Scientist: A glutamate on this target lies right against an antibody loop, which hydrogen-bonds to it through its backbone. The target is a MafI family immunity protein from Pseudomonas sp. M47T1, and the site is mostly helical.

Target: MTVYDKIVLTFGRKFEGRLLPEILEGAMNYVGHGEARLAFEILCDHIAEHDVVITLAEYNEAIILAEEMGSNFEELPFVYIRKNLVVD

Starting antibody Fv: VH: EVQLLESGGGLVRPGGSLRLSCAASEFSDDVLRMVWVRQAPGKGLEWVSAITILSGKIYYADSVKSRFTISRDNSKNTLYLQMNSLRAEDTAVYYCARLEVSETGLLLLWGRGTLVTVSS VL: QSVLTQPPSVSAAPGQKVAVSCSGSSSDLEYQIVSWYQQLPGTAPKLLIYDNNKRRSGIPDRFSGSKSGTSATLGITGLQTGDEADYYCGTVGYSSGKNVFGGGTRLTVL

Modelled complex:
């Protein structure tokens, strides 16, 4: 298990109860195939598509992880994710 | 708790060079970024440079670009800051800091600092 | 000129309470997570509050953080002489890798 795998799995577990189990597991299964970056990107797409309520801390963690994964920030759905942001 | 230990500070003349080191007491898989922050005497905190652990992206404050180089040695869990062409305004305590992911959030954890004095 | 604005100083008597403010723009504060750091005289900064309002392990509950809009606040109740320090707000950088800090607030307990 790589450090990428651990970080993405830890982040993904935060959404248990906010995403259907099969949707969350579908994204996280890519971690087991050495595709942690893809798993993270799919998870972000699901958060946006399913209007998941997300905390400010989780939103900023996702931004940092996108940078760390080398994902193209502008191709990720952060504009849509922000619409359901809870600012505490 | 992990301790960050900076070293390599000292007195140097303008135009000189120093290399700072930052060693962690333990390896951690939860580190996202390592950061240099400095504090001039009697002044506030100024971000200097950062490196992302997973992607290796490097960032510098405009005030130090082209003069300072951040790097790390993964095998020794050590962060470096090579400082060249030093100026009096670079005089400061230099802190190593580490951004970690925990189950409860993102924590920026600080070392003890090392003093750099640039003086004639 | 710090991107995050803090008052230069605050003071209160032992046993009293105080609030330290931190303000910024929507992009520099409202949409960021805020941390608070304590710097006792002659020492390194120490993380007190992360994720806007969560206390680091070992920090007494008389320290609290809150955030609303473009303003964040560190609250300290039951002031002790040992609380006399500089307090900084800061954000974790996003797309730039930068950490942004306020200018700092000197707390005097008298």
């Amino acid at each position: 298990m790589t450090v990428y795998d651990k970080i993405v799995l830890t982040f993904g577990r935060k959404f248990e109860g906010r995403l259907l189990p099969e949707i969350l597991e579908g994204a996280m299964n890519y971690v087991g195939h050495g595709e942690a970056r893809l798993a993270f990107e799919i998870l972000c797409d699901h958060i946006a598509e399913h209007d998941v309520v997300i905390t400010l801390a989780e939103y900023n963690e996702a931004i940092i992880l996108a940078e760390e994964m080398g994902s193209n920030f502008e191709e990720l759905p952060f504009v849509y994710i922000r619409k359901n942001l809870v600012v505490d | 708790e992990v301790q960050l230990l900076e070293s390599g500070g000292g007195l140097v003349r303008p135009g000189g060079s120093l290399r700072l080191s930052c060693a962690a007491s333990e390896f951690s898989d939860d580190v996202l970024r390592m950061v240099w922050v400095r504090q001039a005497p009697g002044k506030g905190l100024e971000w200097v440079s950062a490196i992302t652990i997973l992607s290796g992206k490097i960032y510098y404050a405009d005030s130090v670009k082209s003069r300072f180089t951040i790097s790390r040695d993964n095998s020794k869990n050590t962060l470096y800051l090579q400082m060249n062409s030093l100026r009096a305004e670079d005089t400061a305590v230099y802190y190593c800091a580490r951004l970690e992911v925990s189950e409860t959030g993102l924590l920026l954890l600080w070392g003890r600092g090392t003093l750099v004095t640039v003086s004639s | 000129q710090s991107v995050l604005t803090q008052p230069p100083s605050v003071s209160a008597a032992p046993g009293q309470k105080v609030a330290v403010s931190c303000s910024g723009s929507s992009s520099d504060l409202e949409y960021q997570i805020v941390s608070w750091y304590q710097q006792l005289p002659g020492t390194a900064p120490k993380l007190l509050i992360y994720d806007n309002n969560k206390r680091r392990s070992g920090i007494p509950d008389r320290f609290s953080g809150s955030k609303s809009g473009t303003s964040a606040t560190l609250g300290i109740t039951g002031l002790q002489t040992g609380d006399e320090a500089d307090y900084y707000c800061g954000t974790v950088g996003y797309s730039s890798g930068k950490n942004v800090f306020g200018g700092g607030t000197r707390l005097t307990v008298l």

Colleague: That glutamate is target E68, numbering sequentially along each chain. Every structure and outcome here comes from computation, not experiment.

Scientist: Light-chain S95, S96 and G97 all graze target E67, and S95 also grazes I63. Would S95T, S96K and G97R hurt binding?

Colleague: Yes, they're predicted to hurt. The mutant has no reliable pose, so contacts can't explain why.

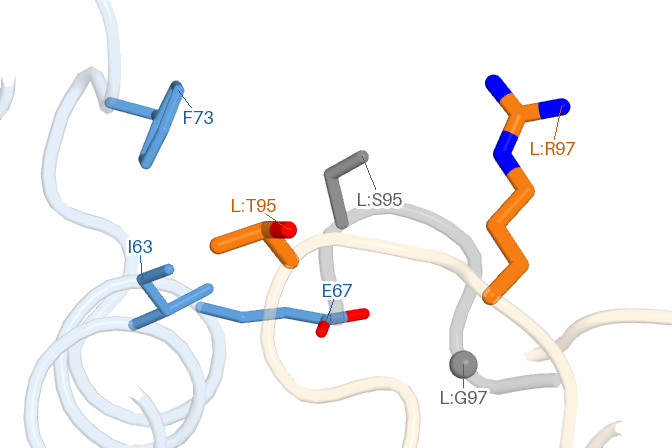
Light-chain S95T and G97R, overlaid on the earlier pose near target I63, E67 and F73, with old side chains gray, new ones orange and target residues blue. In every panel, a dashed line is a polar contact in that particular model; the description keeps to bonds found in a majority of the models.

Scientist: Light-chain D51 rests on target A57, and V92 on target I64. Tell me if D51L with V92Y compromises binding.

Colleague: Yes, predicted binding is compromised. The pose is uncertain, and either edit could be responsible.

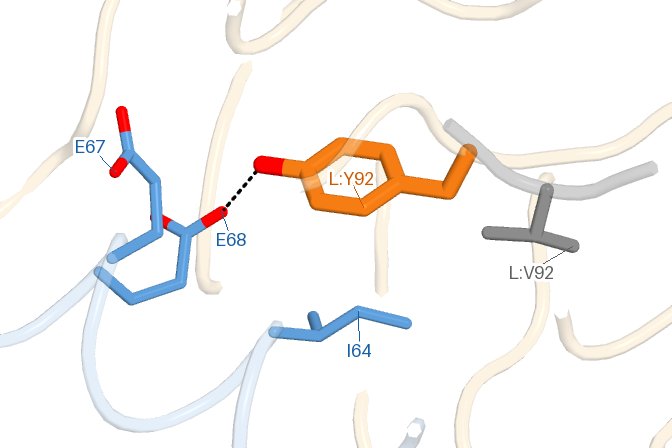
Light-chain V92Y near target I64, E67 and E68.

Scientist: Heavy-chain L32 sits against target I7, I64 and L65, and T52 against target E68. Does a mutant with heavy-chain L32V and T52N, plus light-chain V92L beside target I64, retain, exceed or fall short of the running best?

Colleague: It's predicted to fall far short, with no dependable pose. Valine may underfill that hydrophobic patch, but the edits can't be separated.

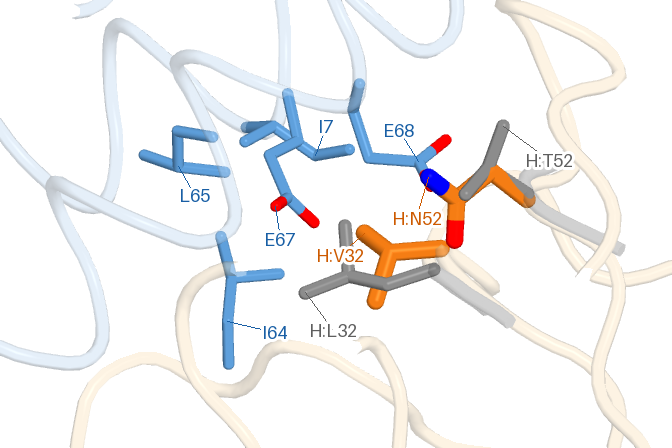
Heavy-chain L32V and T52N near target I7, I64, L65 and E68.

Scientist: Heavy-chain L54 contacts target V3, Y4 and E68, Y59 hydrogen-bonds to target E67, and L99 brushes target I64. How would you classify L54T, Y59N and L99K together?

Colleague: Strongly affinity-reducing, by prediction. No convincing pose emerges. Shorter side chains and a charge near hydrophobic surface are both plausible causes.

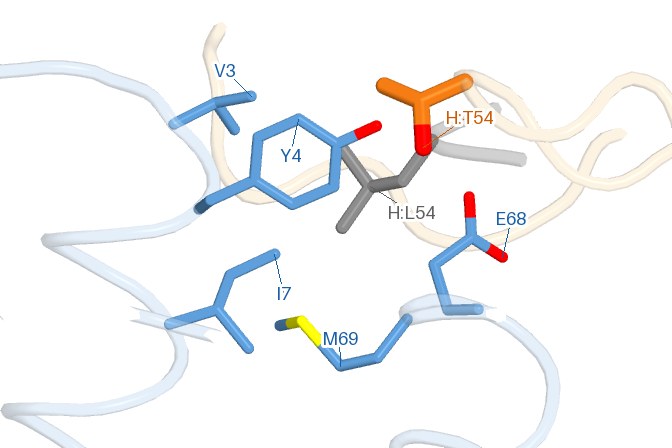
Heavy-chain L54T, overlaid on the earlier pose near target V3, Y4, I7 and E68.

Scientist: Heavy-chain V101 just reaches target E61. Hypothetically, would V101L make binding worse or better?

Colleague: Neither, in the prediction. Leucine settles against target E61 and L65, but heavy-chain S55 loses contacts with target E68, perhaps offsetting that. The starting design stays.

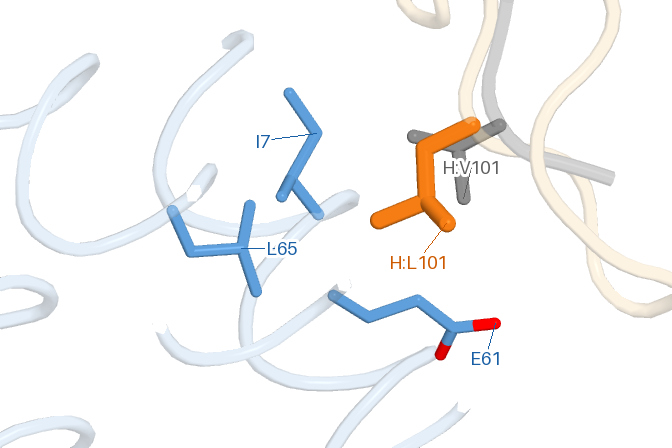
Heavy-chain V101L near target I7, E61 and L65.

Scientist: Heavy-chain R33 forms a salt bridge with target E67. Would R33L hurt?

Colleague: Yes, it's predicted to, and the pose becomes unreliable. Leucine probably lacks the reach and polarity for this acidic spot.

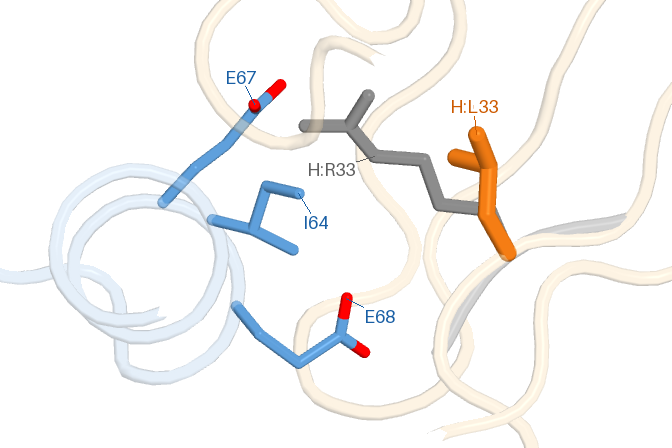
Heavy-chain R33L, overlaid on the earlier pose near target I64, E67 and E68.

Scientist: Heavy-chain D30 forms a salt bridge with target K6. Does D30L compromise binding?

Colleague: It doesn't; it strengthens predicted binding and becomes the running best. Leucine lies against target K6 and I7, although heavy-chain R33 loses its bridge to target E67. Covering nonpolar surface, which includes lysine's long stem, likely outweighs an exposed charge pair.

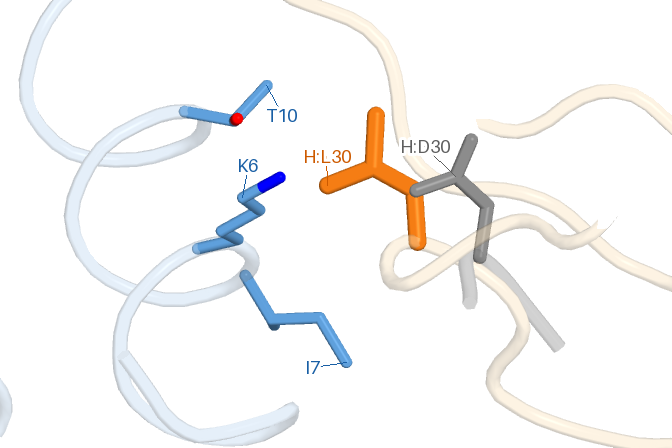
Heavy-chain D30L near target K6, I7 and T10.

Scientist: Heavy-chain S55 now skims target E68, and T104 skims target K14 and E61. How does S55T with T104N compare with the running best?

Colleague: It's predicted to retain binding, and isn't kept. The new threonine meets target M69 while the asparagine stays peripheral, so these small polar swaps seem tolerated.

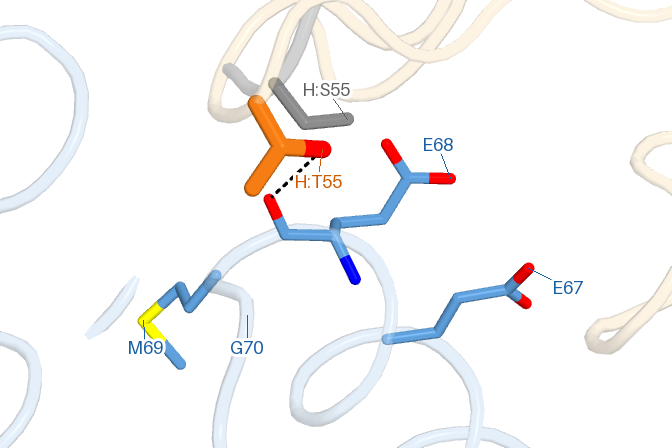
Heavy-chain S55T near target E68 and M69.

Scientist: Heavy-chain D29 pairs with target K6, and L106 lies on target E61 and I64. Classify D29I with L106H.

Colleague: Sharply affinity-reducing, as modelled, with no trustworthy pose. Losing the charge pair or putting a polar ring against target I64 could each contribute.

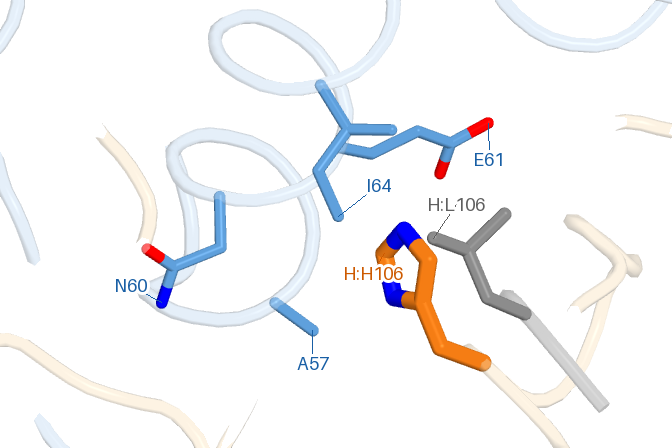
Heavy-chain L106H near target N60, E61 and I64.

Scientist: Heavy-chain V101 now contacts target I7 and T10, and light-chain I33 contacts target A57 and N60. Would heavy-chain V101L with light-chain I33V be worse or better?

Colleague: Better, by prediction, and both carry forward. The leucine adds target E61. The valine adds target L56 and a backbone hydrogen bond to N60, and heavy-chain R33 regains its bridge. A smaller side chain may let the light-chain loop settle closer, but I33V isn't tested alone.

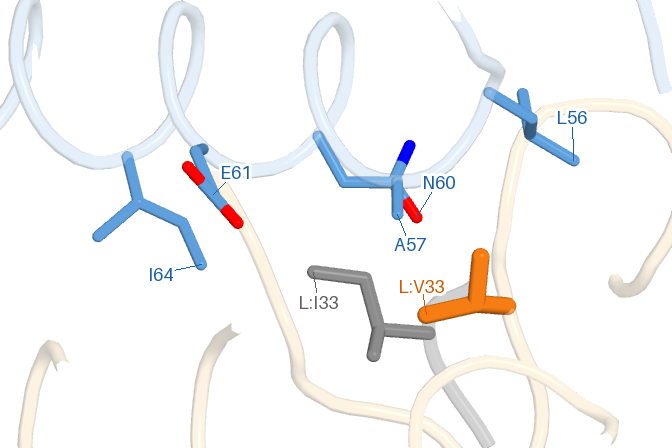
Light-chain I33V near target L56, A57 and N60.

Scientist: Heavy-chain L106 touches target E61. Light-chain Y31 leans on target R82, and its backbone bonds to target N60. Would L106Y with Y31E hurt?

Colleague: Yes, that's the prediction. The new tyrosine bonds to target E61's backbone and reaches I64, but the glutamate only grazes target L56, N60 and R82. Light-chain Y31 and V33 both lose their bonds to target N60, which may outweigh the gains.

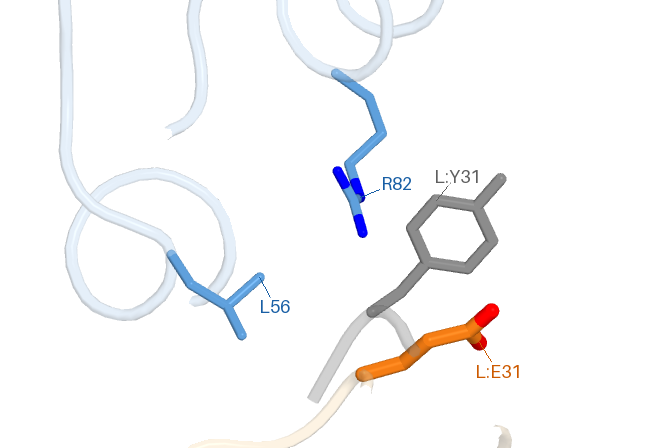
Light-chain Y31E near target L56 and R82.

Scientist: Heavy-chain R33 bridges to target E67, while light-chain G97 has no steady contact. Tell me if R33K with G97D compromises binding.

Colleague: Yes, computed binding suffers. Lysine keeps the bridge and aspartate finds no partner, but light-chain contacts with target L56 and I64 disappear. Keeping the charge apparently isn't enough, though either edit could be at fault.

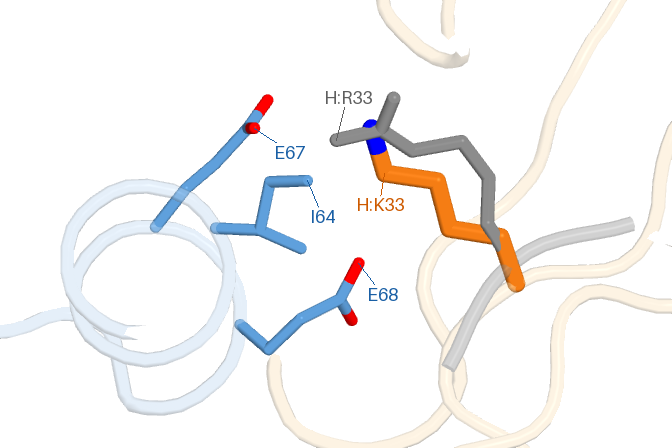
Heavy-chain R33K near target I64, E67 and E68.

Scientist: Heavy-chain G105 brushes target K14 and E61, and light-chain V33 sits against target L56, A57 and N60. Where do G105H and V33H leave us against the running best?

Colleague: Far short in predicted binding, without a credible pose. Either ring might crowd a space that held a small residue.

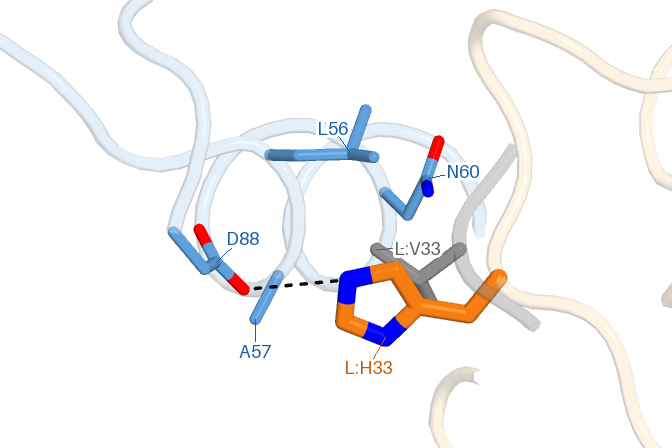
Light-chain V33H near target L56, A57 and N60.

Scientist: Light-chain Q32 makes glancing contact with target L56 and N60. Classify Q32R.

Colleague: Predicted neutral, so it isn't adopted here. Arginine is just as peripheral, which probably explains it.

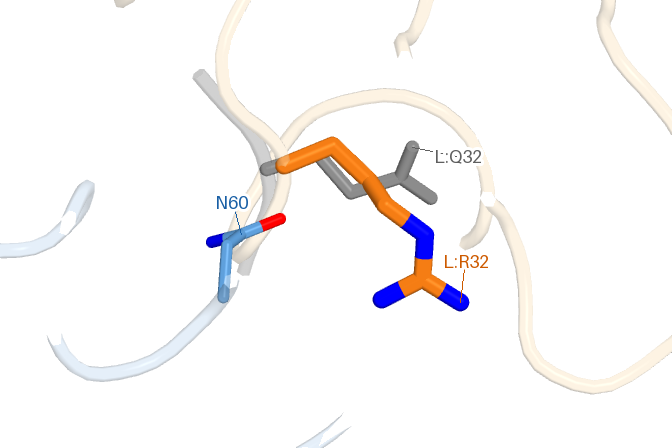
Light-chain Q32R near target N60.

Scientist: Light-chain Y94 covers target N60, I63 and I64. Would Y94F make binding worse or better?

Colleague: Better, as computed, making it the running best. Phenylalanine keeps target N60 and I63 but loses I64, so the contacts don't explain the gain. Perhaps a ring without a hydroxyl is easier to bury.

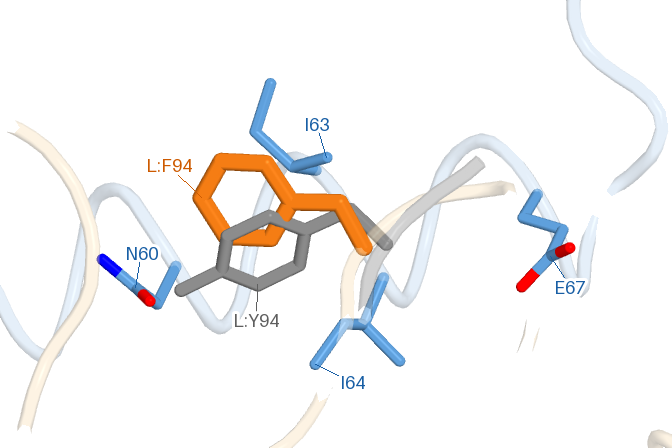
Light-chain Y94F near target N60, I63 and I64.

Scientist: Heavy-chain I53 bonds to target E68 through its backbone. Would I53V hurt?

Colleague: No, likely no real effect. The bond survives, presumably because it doesn't involve the side chain. Isoleucine stays.

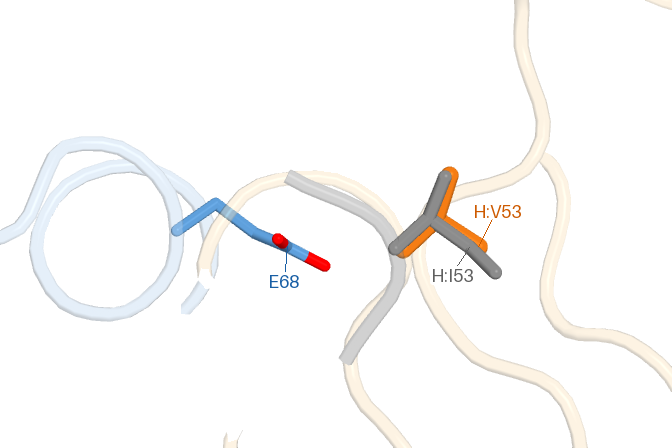
Heavy-chain I53V near target E68.

Scientist: Heavy-chain L106 rests on target N60 and E61. Light-chain Q32 grazes target L56 and N60, and V92 grazes target N60 and I64. Do L106M, Q32R and V92Y compromise binding?

Colleague: They don't; predicted binding strengthens, and all are kept. Methionine extends to target I64, the arginine and tyrosine stay marginal, and light-chain F94 gains target F73. Methionine's flexibility may suit that spot, but it isn't tested alone.

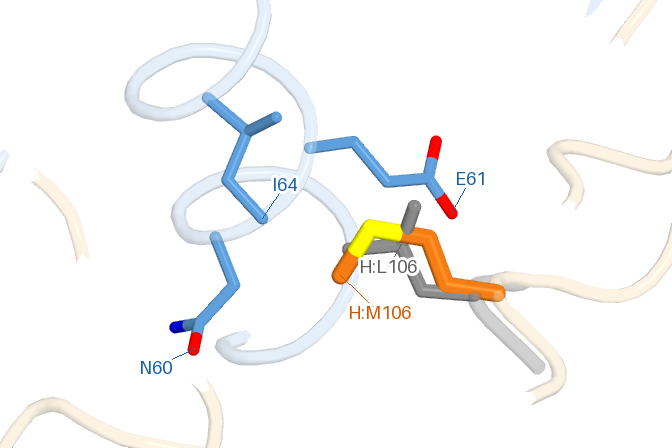
Heavy-chain L106M near target N60, E61 and I64.

Scientist: Which design is best overall?

Colleague: That one, predicted to bind far better than the start, with a confident pose. It carries heavy-chain D30L, V101L and L106M, and light-chain Q32R, I33V, V92Y and Y94F.

Final design: VH: EVQLLESGGGLVRPGGSLRLSCAASEFSDLVLRMVWVRQAPGKGLEWVSAITILSGKIYYADSVKSRFTISRDNSKNTLYLQMNSLRAEDTAVYYCARLELSETGMLLLWGRGTLVTVSS VL: QSVLTQPPSVSAAPGQKVAVSCSGSSSDLEYRVVSWYQQLPGTAPKLLIYDNNKRRSGIPDRFSGSKSGTSATLGITGLQTGDEADYYCGTYGFSSGKNVFGGGTRLTVL

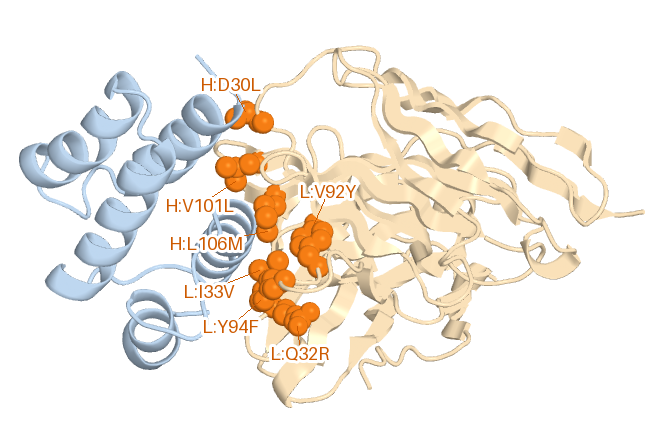
The final complex, with the target pale blue, the binder pale orange and changed side chains as orange spheres.

Scientist: So what does this target want?

Colleague: The predictions favor aliphatic side chains around target I7, from heavy-chain L30, L32, L54 and L101, with heavy-chain M106 reaching target I64. They favor light-chain F94 against target I63 and F73, compact V33 beside target A57, and Y31 on target R82.

Polar contacts frame that packing. Heavy-chain R33 and Y59 hold target E67, heavy-chain T52, L54 and S55 bond to target E68, and heavy-chain D29 and E103 pair with target K6 and R13. The light-chain backbone bonds to target N60.

Avoid leucine at heavy-chain 33. More tentatively, since these edits come in groups, avoid shrinking heavy-chain L32 or L54, putting rings at heavy-chain 105 and 106 or light-chain 33, and adding charges at light-chain 31, 96 or 97.